A tyrosine in a loop, with a glycine on one side and an arginine on the other, is a landmark of this target, an RNA polymerase sigma-70 region 2 domain-containing protein from Synechococcaceae. The binder is a 118-residue nanobody, numbered sequentially rather than by an antibody scheme. All structures and binding outcomes here are computed, and none has been measured.

Target sequence: MHPSVRQWLERSRRHAPLPKRTVLELARTIQCWQQHPAGPAQAPRAIQQRGLRARDRLVRHNLALVGFTWRKQHSGLSPEDAATADALQEAALNLLRAAEKFDPTRGYRFSTYASFWIRRGLLRFCQRDRRCIAFPREQAALVLKAEQLSEERMRCNGIGPSLSWLAAQLSTRKQPIAPAQLEALIRSWNHTQTCSIEAFAF

Starting nanobody: EVQLVESGGGVVQPGGSLRLSCAASGFTFNDYRMYWYRQAAGIERELIATINSDGSTYYVDSVKGRFTISRDNSENTMYLQMNSLRAEDTGLYYCARDSELLPFLLYWGQGTLVTVSS

Predicted starting complex, target first:
Amino acid sequence: MHPSVRQWLERSRRHAPLPKRTVLELARTIQCWQQHPAGPAQAPRAIQQRGLRARDRLVRHNLALVGFTWRKQHSGLSPEDAATADALQEAALNLLRAAEKFDPTRGYRFSTYASFWIRRGLLRFCQRDRRCIAFPREQAALVLKAEQLSEERMRCNGIGPSLSWLAAQLSTRKQPIAPAQLEALIRSWNHTQTCSIEAFAF
Amino acid sequence: EVQLVESGGGVVQPGGSLRLSCAASGFTFNDYRMYWYRQAAGIERELIATINSDGSTYYVDSVKGRFTISRDNSENTMYLQMNSLRAEDTGLYYCARDSELLPFLLYWGQGTLVTVSS
């Protein structure tokens, strides 16, 4: 294992998992900042500082999810490659964004939600560097676009999409996509990228 | 395949009550958190209540104390008891479940209409 990767993983385990109540409390504090009517950058200093501290604590105690997701993802990111530490760090930045966007009232465990962001970060790093392609390229691009559309709709409209809506957005004249076909594709993608996160249950 | 079918909508006078049902099929109902959303005319859907697999609940402020979400795991059915109905409660009421396929992707019911008018 490259020394930079070992060091990154060791630091990522410094803090134990948080109790569910603490995760919910931190998430509410972050939301007070991120959902402030004036926007997060224009919120009062006290609200910004409390939100920043809560975010950093939530991330710090969940950094182990990054390494866990990387090991499960069957990526071309070798533990012997120094670039793997850069990928882990980029995925940790996506975990930080996950903490900022996590809504505890939506019924997701933080670890489940965060794993989607971490997986996205690792895959985008691999595709940018062309280091791993375990799934047909066009199909992978379609699933990643579906993920982007789903997150954007929630962020912009406050409502999650349906499979029918996603299928309509992704369909072209040349390549129509039925909702059932899209669901099957996403399930196939998830089976190649599945990780167990029960150890981080909240 | 996941199916959610709402029922129990209708016309009611202000101060009245309705009970909505969401019949679920195609999945292990007990394992999933469920939601009620509503959509007034010209407005985007809004979350109103959540019930977790363990029976714990969440309500938005506008319905807290008036609405009660519940579930019957033996009948694979979620309920919304709506009391002290107001004109602003008029709209389409949807049940929903997380897909667990993508972030924020939901399985939706078709909706049931609730009209509160004199």
């Amino acid at each position: 294992m490259h020394p930079s990767v070992r060091q990154w993983l060791e630091r990522s385990r410094r803090h134990a998992p948080l109790p569910k109540r603490t995760v919910l409390e931190l998430a509410r504090t972050i939301q007070c900042w991120q959902q402030h009517p004036a926007g997060p950058a224009q919120a009062p200093r006290a609200i910004q500082q409390r939100g920043l501290r809560a975010r950093d604590r939530l991330v710090r105690h969940n950094l182990a999810l990054v390494g866990f997701t990387w090991r499960k993802q069957h990526s071309g990111l070798s533990p012997e490659d120094a670039a793997t530490a850069d990928a882990l760090q980029e995925a940790a930045l996506n975990l930080l964004r996950a903490a900022e966007k996590f809504d505890p009232t939506r019924g997701y465990r933080f670890s489940t939600y965060a794993s989607f962001w971490i997986r996205r970060g690792l895959l985008r790093f691999c595709q940018r560097d062309r280091r791993c392609i375990a799934f047909p390229r066009e199909q992978a691009a379609l699933v990643l676009k579906a993920e982007q559309l789903s997150e954007e709709r929630m962020r912009c409209n406050g409502i999650g999409p349906s499979l029918s809506w996603l299928a309509a957005q992704l369909s072209t004249r040349k390549q129509p996509i039925a909702p059932a076909q899209l669901e099957a594709l996403i399930r196939s993608w998830n089976h190649t990228q599945t990780c167990s996160i029960e150890a981080f249950a909240f | 395949e996941v199916q959610l079918v709402e029922s129990g909508g209708g016309v009611v006078q202000p101060g009245g009550s309705l009970r909505l049902s969401c019949a679920a099929s195609g999945f292990t109902f007990n394992d999933y958190r469920m939601y009620w959303y509503r959509q007034a005319a010209g407005i985007e859907r809004e979350l109103i209540a959540t019930i977790n697999s363990d029976g714990s609940t969440y309500y938005v402020d506008s319905v807290k104390g008036r609405f009660t979400i519940s579930r019957d795991n033996s009948e694979n059915t979620m309920y919304l008891q709506m009391n002290s109905l107001r004109a602003e409660d008029t709209g389409l009421y949807y049940c929903a479940r997380d897909s667990e396929l993508l972030p924020f992707l939901l399985y939706w019911g078709q909706g049931t209409l609730v009209t509160v008018s004199s």

Each trial mutates the baseline, the best design so far.

## Trial 1: F104T

Should you prioritize F104T, in CDR3, when choosing which binders to make?

Result: No, predicted binding falls. Neither the starting design nor this variant docks convincingly, so contacts cannot explain why the small, polar threonine fares worse than phenylalanine.

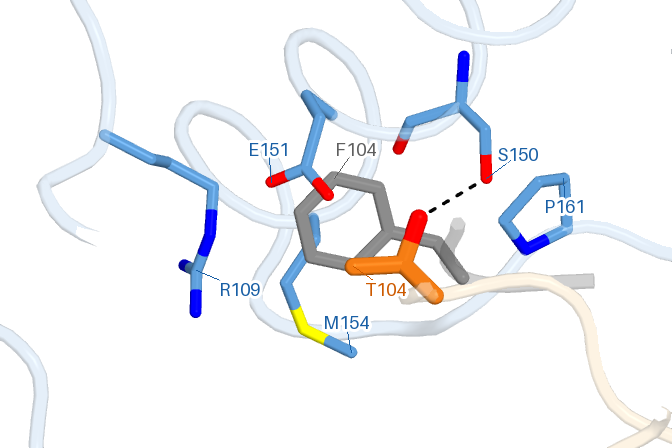
F104T near target Arg109, Ser150, Glu151, Met154 and Pro161, with the old binder overlaid on the new pose (old side chain gray, new orange, target residues blue). The close-ups each come from a single predicted structure, whose polar contacts are dashed; the text follows the consensus of the predictions, so the two can differ.

## Trial 2: E100D

If E100D, in CDR3, were the only difference from the baseline, would binding stay the same?

Result: No, it is predicted to increase, and E100D is carried forward. Aspartate keeps the negative charge on a shorter side chain, and the nanobody now takes a definite pose. Its Asp100 only grazes target Asn190, too little to explain the gain.

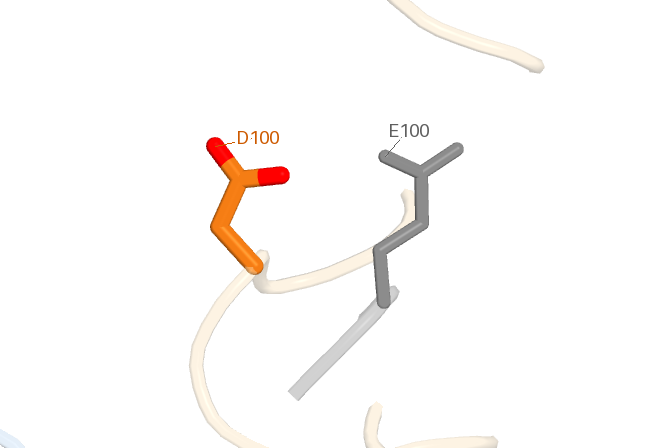
E100D, with no target residue near enough to draw.

## Trial 3: N30S+L106E

Before N30S+L106E goes on the order sheet, does it hurt binding?

Result: Yes, predicted binding suffers badly. In CDR1, Asn30 has no lasting target contact, whereas CDR3's Leu106 rests against target Gly160 and shares a backbone hydrogen bond with Pro161. The variant has no reliable pose. Putting a charge in that snug spot is the likelier cause, though the mutations are not tested separately.

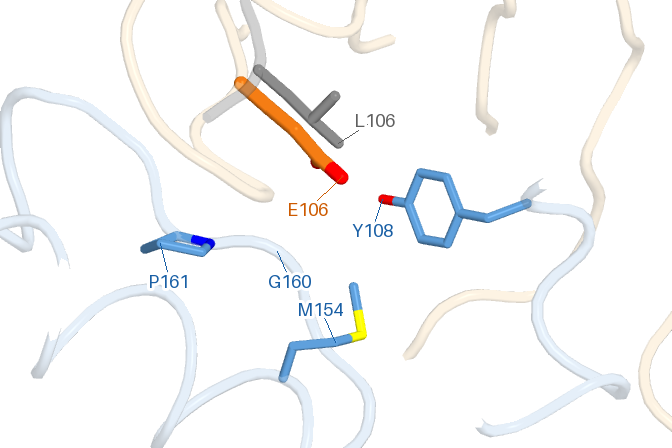
L106E near target Tyr108, Met154, Gly160 and Pro161.

## Trial 4: T50S

How does T50S, in CDR2, stack up against the baseline?

Result: Behind it in predicted binding. The binder's Thr50 brushes target Gly107, and serine, a methyl group smaller, loses that touch. Binder Arg33 also loses its hydrogen bond to target Thr112, and binder Phe104 its contact with target Phe116. The methyl may help seat the wider interface.

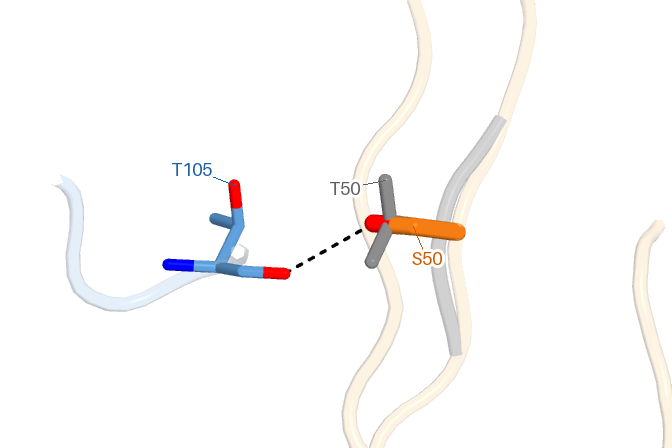
T50S near target Thr105, with the old binder overlaid on the new pose.

## Trial 5: L105I

Is L105I, in CDR3, an improvement over the baseline?

Result: No, it is a large step backward in predicted binding. The binder's Leu105 nestles against target Ser162, Leu163 and Leu166, and with isoleucine the docking becomes uncertain. Isoleucine is just as large and similarly greasy but branches nearer the backbone, suggesting that shape matters here.

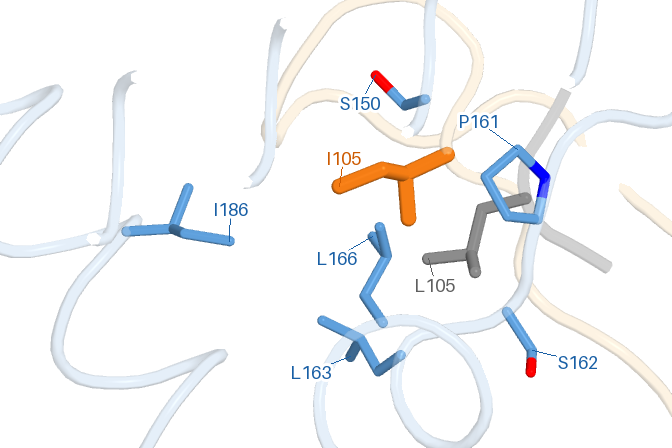
L105I near target Ser150, Pro161, Ser162, Leu163, Leu166 and Ile186.

## Trial 6: P103T

Does P103T, in CDR3, deserve priority among binders to make?

Result: Yes, predicted binding rises, and P103T joins the baseline. Both proline and threonine lie against target Phe116, while a backbone hydrogen bond to target Ser150 disappears. These contacts do not explain the gain, though removing proline's ring may let the loop settle more comfortably.

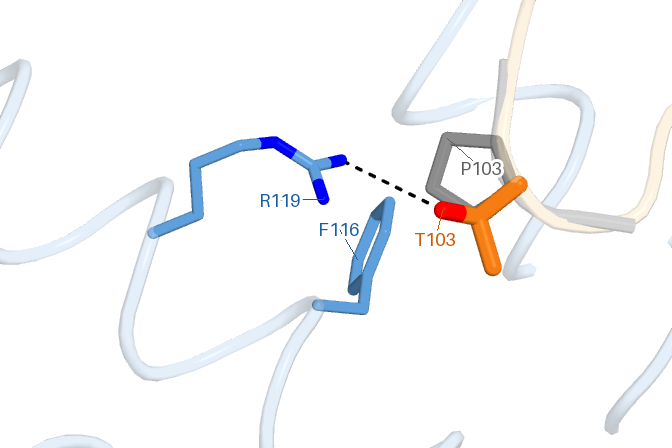
P103T near target Phe116 and Arg119.

## Trial 7: L105S

With L105S as the only change, would binding hold steady?

Result: No, it is predicted to drop sharply. The binder's Leu105 now touches target Pro161 as well as Ser162, Leu163 and Leu166. Serine yields no dependable pose, probably because it is too small and polar for this largely hydrophobic patch.

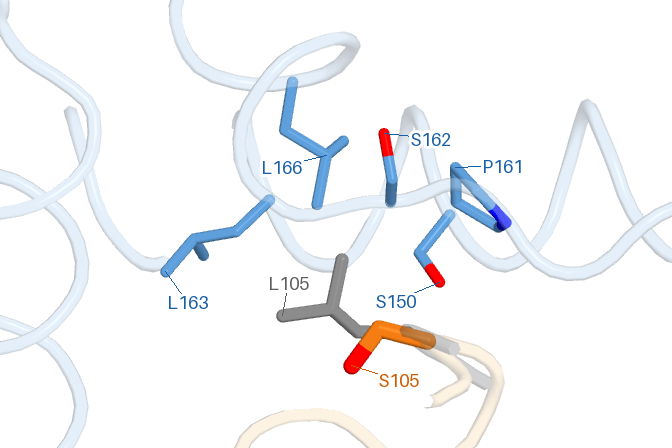
L105S near target Ser150, Pro161, Ser162, Leu163 and Leu166.

## Trial 8: L105Q

Before you order L105Q, should you expect it to hurt binding?

Result: Yes, modelled binding suffers greatly. Glutamine offers more reach than serine but brings a polar amide to the same patch, and no credible pose emerges. Together, the three replacements suggest that this spot wants both leucine's shape and its nonpolar surface.

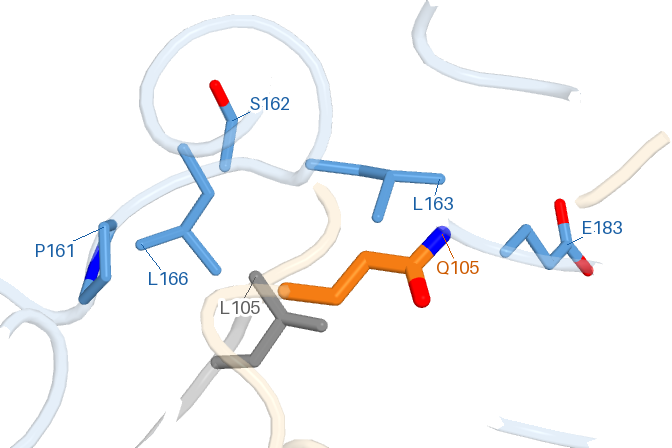
L105Q overlaid on the earlier pose, near target Pro161, Ser162, Leu163, Leu166 and Glu183.

## Trial 9: D98S+Y107L

How does the CDR3 pair D98S+Y107L compare with the baseline?

Result: Far behind it in predicted binding. Binder Asp98 only skims target Tyr108, as binder Tyr107 does target Glu183 and Arg187, yet the variant has no clear docking position. Such light contacts do not explain the loss. Either residue might support the shape of CDR3.

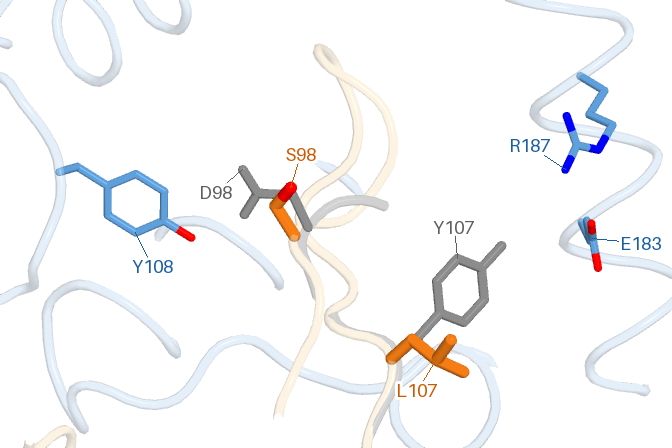
D98S+Y107L overlaid on the earlier pose, near target Tyr108, Glu183 and Arg187.

## Trial 10: Y35V

Does Y35V, in CDR1, improve on the baseline?

Result: No, predicted binding takes a long step back. The binder's Tyr35 both leans on target Tyr108 and hydrogen-bonds to it. Valine has neither the ring nor the hydroxyl, which plausibly explains why the variant lacks a trustworthy pose.

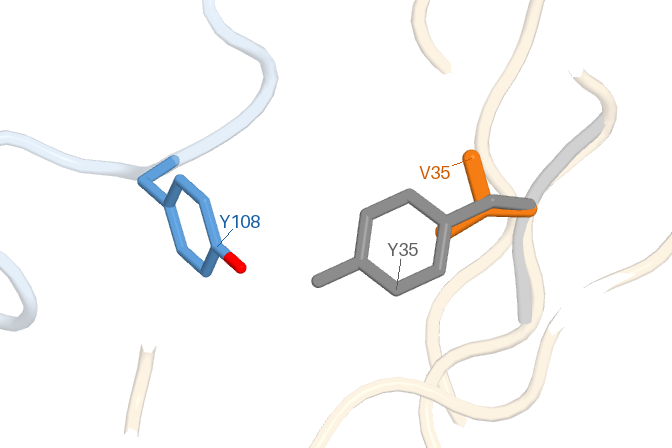
Y35V overlaid on the earlier pose, near target Tyr108.

## Trial 11: F29I+N52D

Should F29I+N52D move up your list of binders to make?

Result: Yes, computed binding rises, and both mutations are kept. CDR1 position 29 makes no consistent target contact before or after. In CDR2, Asn52 hardly reaches target Arg109, whereas Asp52 forms a salt bridge with it. Binder Ser56 loses its hydrogen bond to that arginine, while binder Arg33 gains one to the backbone of target Gly107. The charge pairing is a plausible explanation, but this trial cannot separate the two mutations.

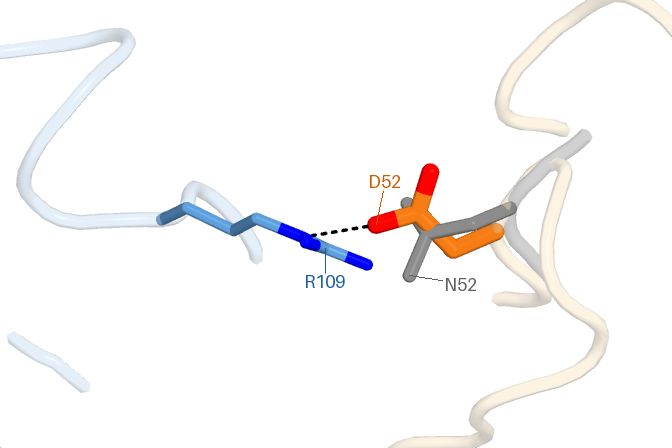
N52D near target Arg109.

## Trial 12: L101Q+F104Q

If CDR3 differed from the baseline only by L101Q+F104Q, would binding remain the same?

Result: No, it is predicted to decrease steeply. Binder Leu101 lies against target Glu183, Ile186 and Arg187, and its backbone hydrogen-bonds to Asn190. Binder Phe104 sits among target Tyr108, Tyr113, Phe116, Ser150, Glu151 and Met154. With both glutamines the pose is unresolved. Polar amides probably suit these carbon-rich surfaces poorly, though each mutation's share is unknown.

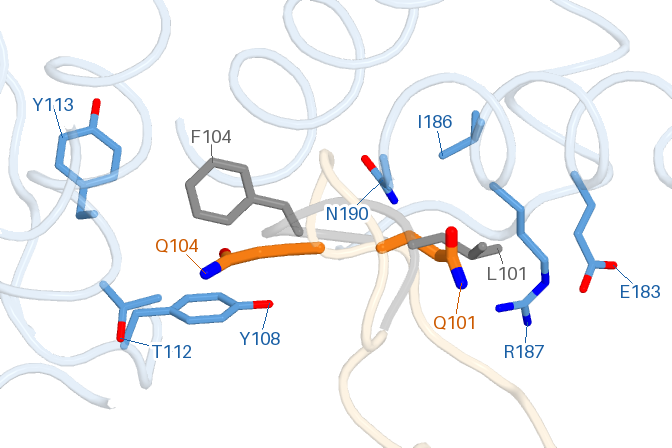
L101Q+F104Q overlaid on the earlier pose, near target Tyr108, Thr112, Tyr113, Glu183, Ile186, Arg187 and Asn190.

## Trial 13: I29S+T57A

Before you add I29S+T57A to an order, does it harm binding?

Result: No, it is predicted to help, and both mutations enter the baseline. CDR1 position 29 still has no regular partner on the target. In CDR2, Thr57 has none either, while Ala57 just reaches target Lys20. Binder Glu44 loses its contact with target Ile159. These changes leave the improvement unexplained.

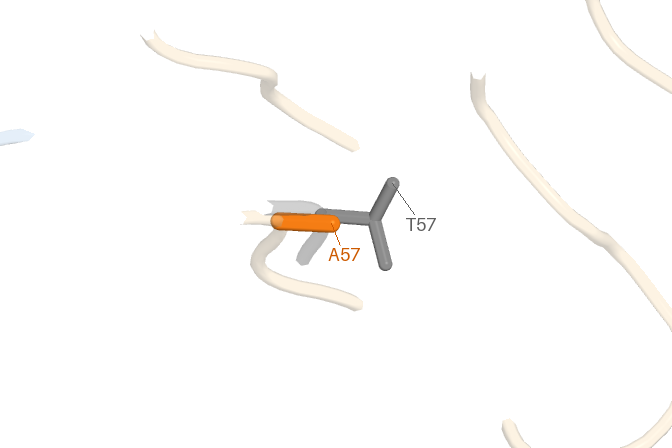
T57A, with no target residue near enough to draw.

## Trial 14: D52E

Where does D52E, in CDR2, stand against the baseline?

Result: Far behind in predicted binding. The salt bridge to target Arg109 is lost, binder Glu52 merely grazes target Lys72, and the nanobody shifts. Its Arg33 leaves the like-charged Arg109 and hydrogen-bonds to target Ser115, while its Leu47 and Val60 meet target Tyr108 and Gly107, respectively. Binder Tyr37 loses its hydrogen bond to the backbone of target Gly158, and binder Tyr58 parts from Gly107. Since the charge is unchanged, glutamate's extra length is the likely problem.

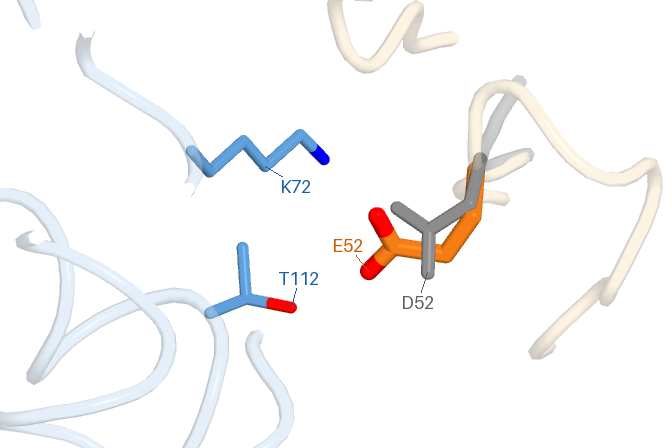
D52E near target Lys72 and Thr112, with the old binder overlaid on the new pose.

## Trial 15: F104M+Y107S

Is F104M+Y107S, in CDR3, an advance on the baseline?

Result: No, it is a major setback for predicted binding. The nanobody docks differently. Its Met104 leaves the pocket that phenylalanine fills and touches target His74, Leu123, Asn190, Thr194 and Phe200, sharing a backbone hydrogen bond with His74. Binder Ser107 loses tyrosine's faint contact with target Arg187. The pocket may need an aromatic ring, but Y107S could also be responsible.

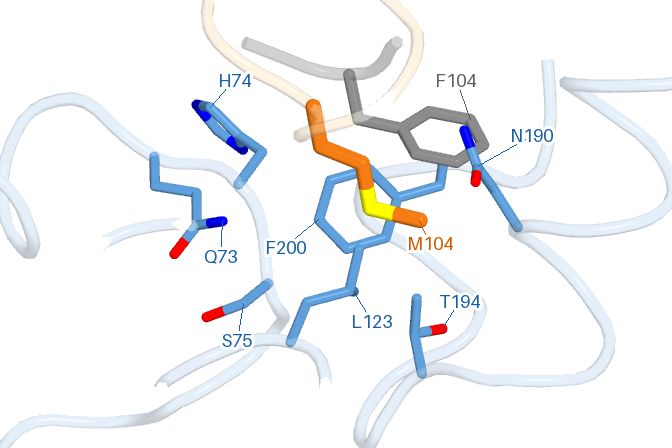
F104M near target Gln73, His74, Ser75, Leu123, Asn190, Thr194 and Phe200, with the old binder overlaid on the new pose.

## What the predictions favor

The best design comes from trial 13 and carries F29S+N52D+T57A+E100D+P103T relative to the start. It is predicted to bind far better, with a confidently modelled interface.

Final nanobody: EVQLVESGGGVVQPGGSLRLSCAASGFTSNDYRMYWYRQAAGIERELIATIDSDGSAYYVDSVKGRFTISRDNSENTMYLQMNSLRAEDTGLYYCARDSDLLTFLLYWGQGTLVTVSS

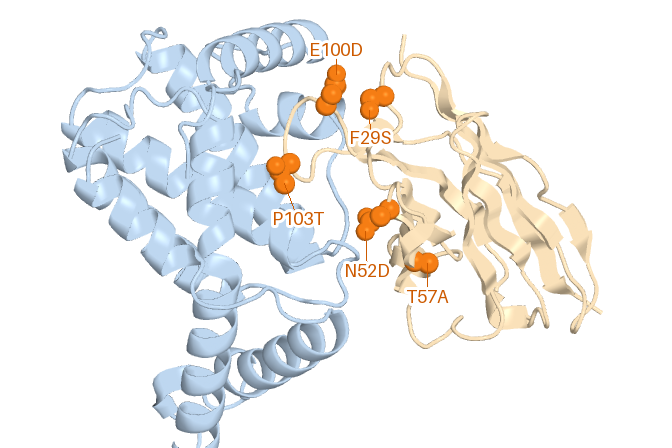
The final complex, with the target pale blue, the binder pale orange and side chains that differ from the start as orange spheres.

The predictions favor a hydrophobic CDR3. Its Leu101 and Leu102 cover the helical surface around target Ile186, its Phe104 fills the pocket lined by target Tyr108, Tyr113, Phe116 and Met154, and its Leu105 fits against target Leu163 and Leu166. Binder Leu106, helped by framework Tyr37 and Trp108, hydrogen-bonds to the backbone of the target loop from Gly158 to Pro161. Threonine is preferred to proline at binder position 103.

Around this core, they favor short acidic side chains facing arginines: binder Asp52 and Asp54 pair with target Arg109, and in the final model binder Asp100 pairs with target Arg187. They also favor keeping binder Tyr35 and Thr50 and, less certainly, Asp98 and Tyr107. The binder changes they argue against are glutamate at 52 or 100, even a conservative swap of Leu105, and polar replacements for Phe104 or, judging only from paired mutations, for Leu101 and Leu106.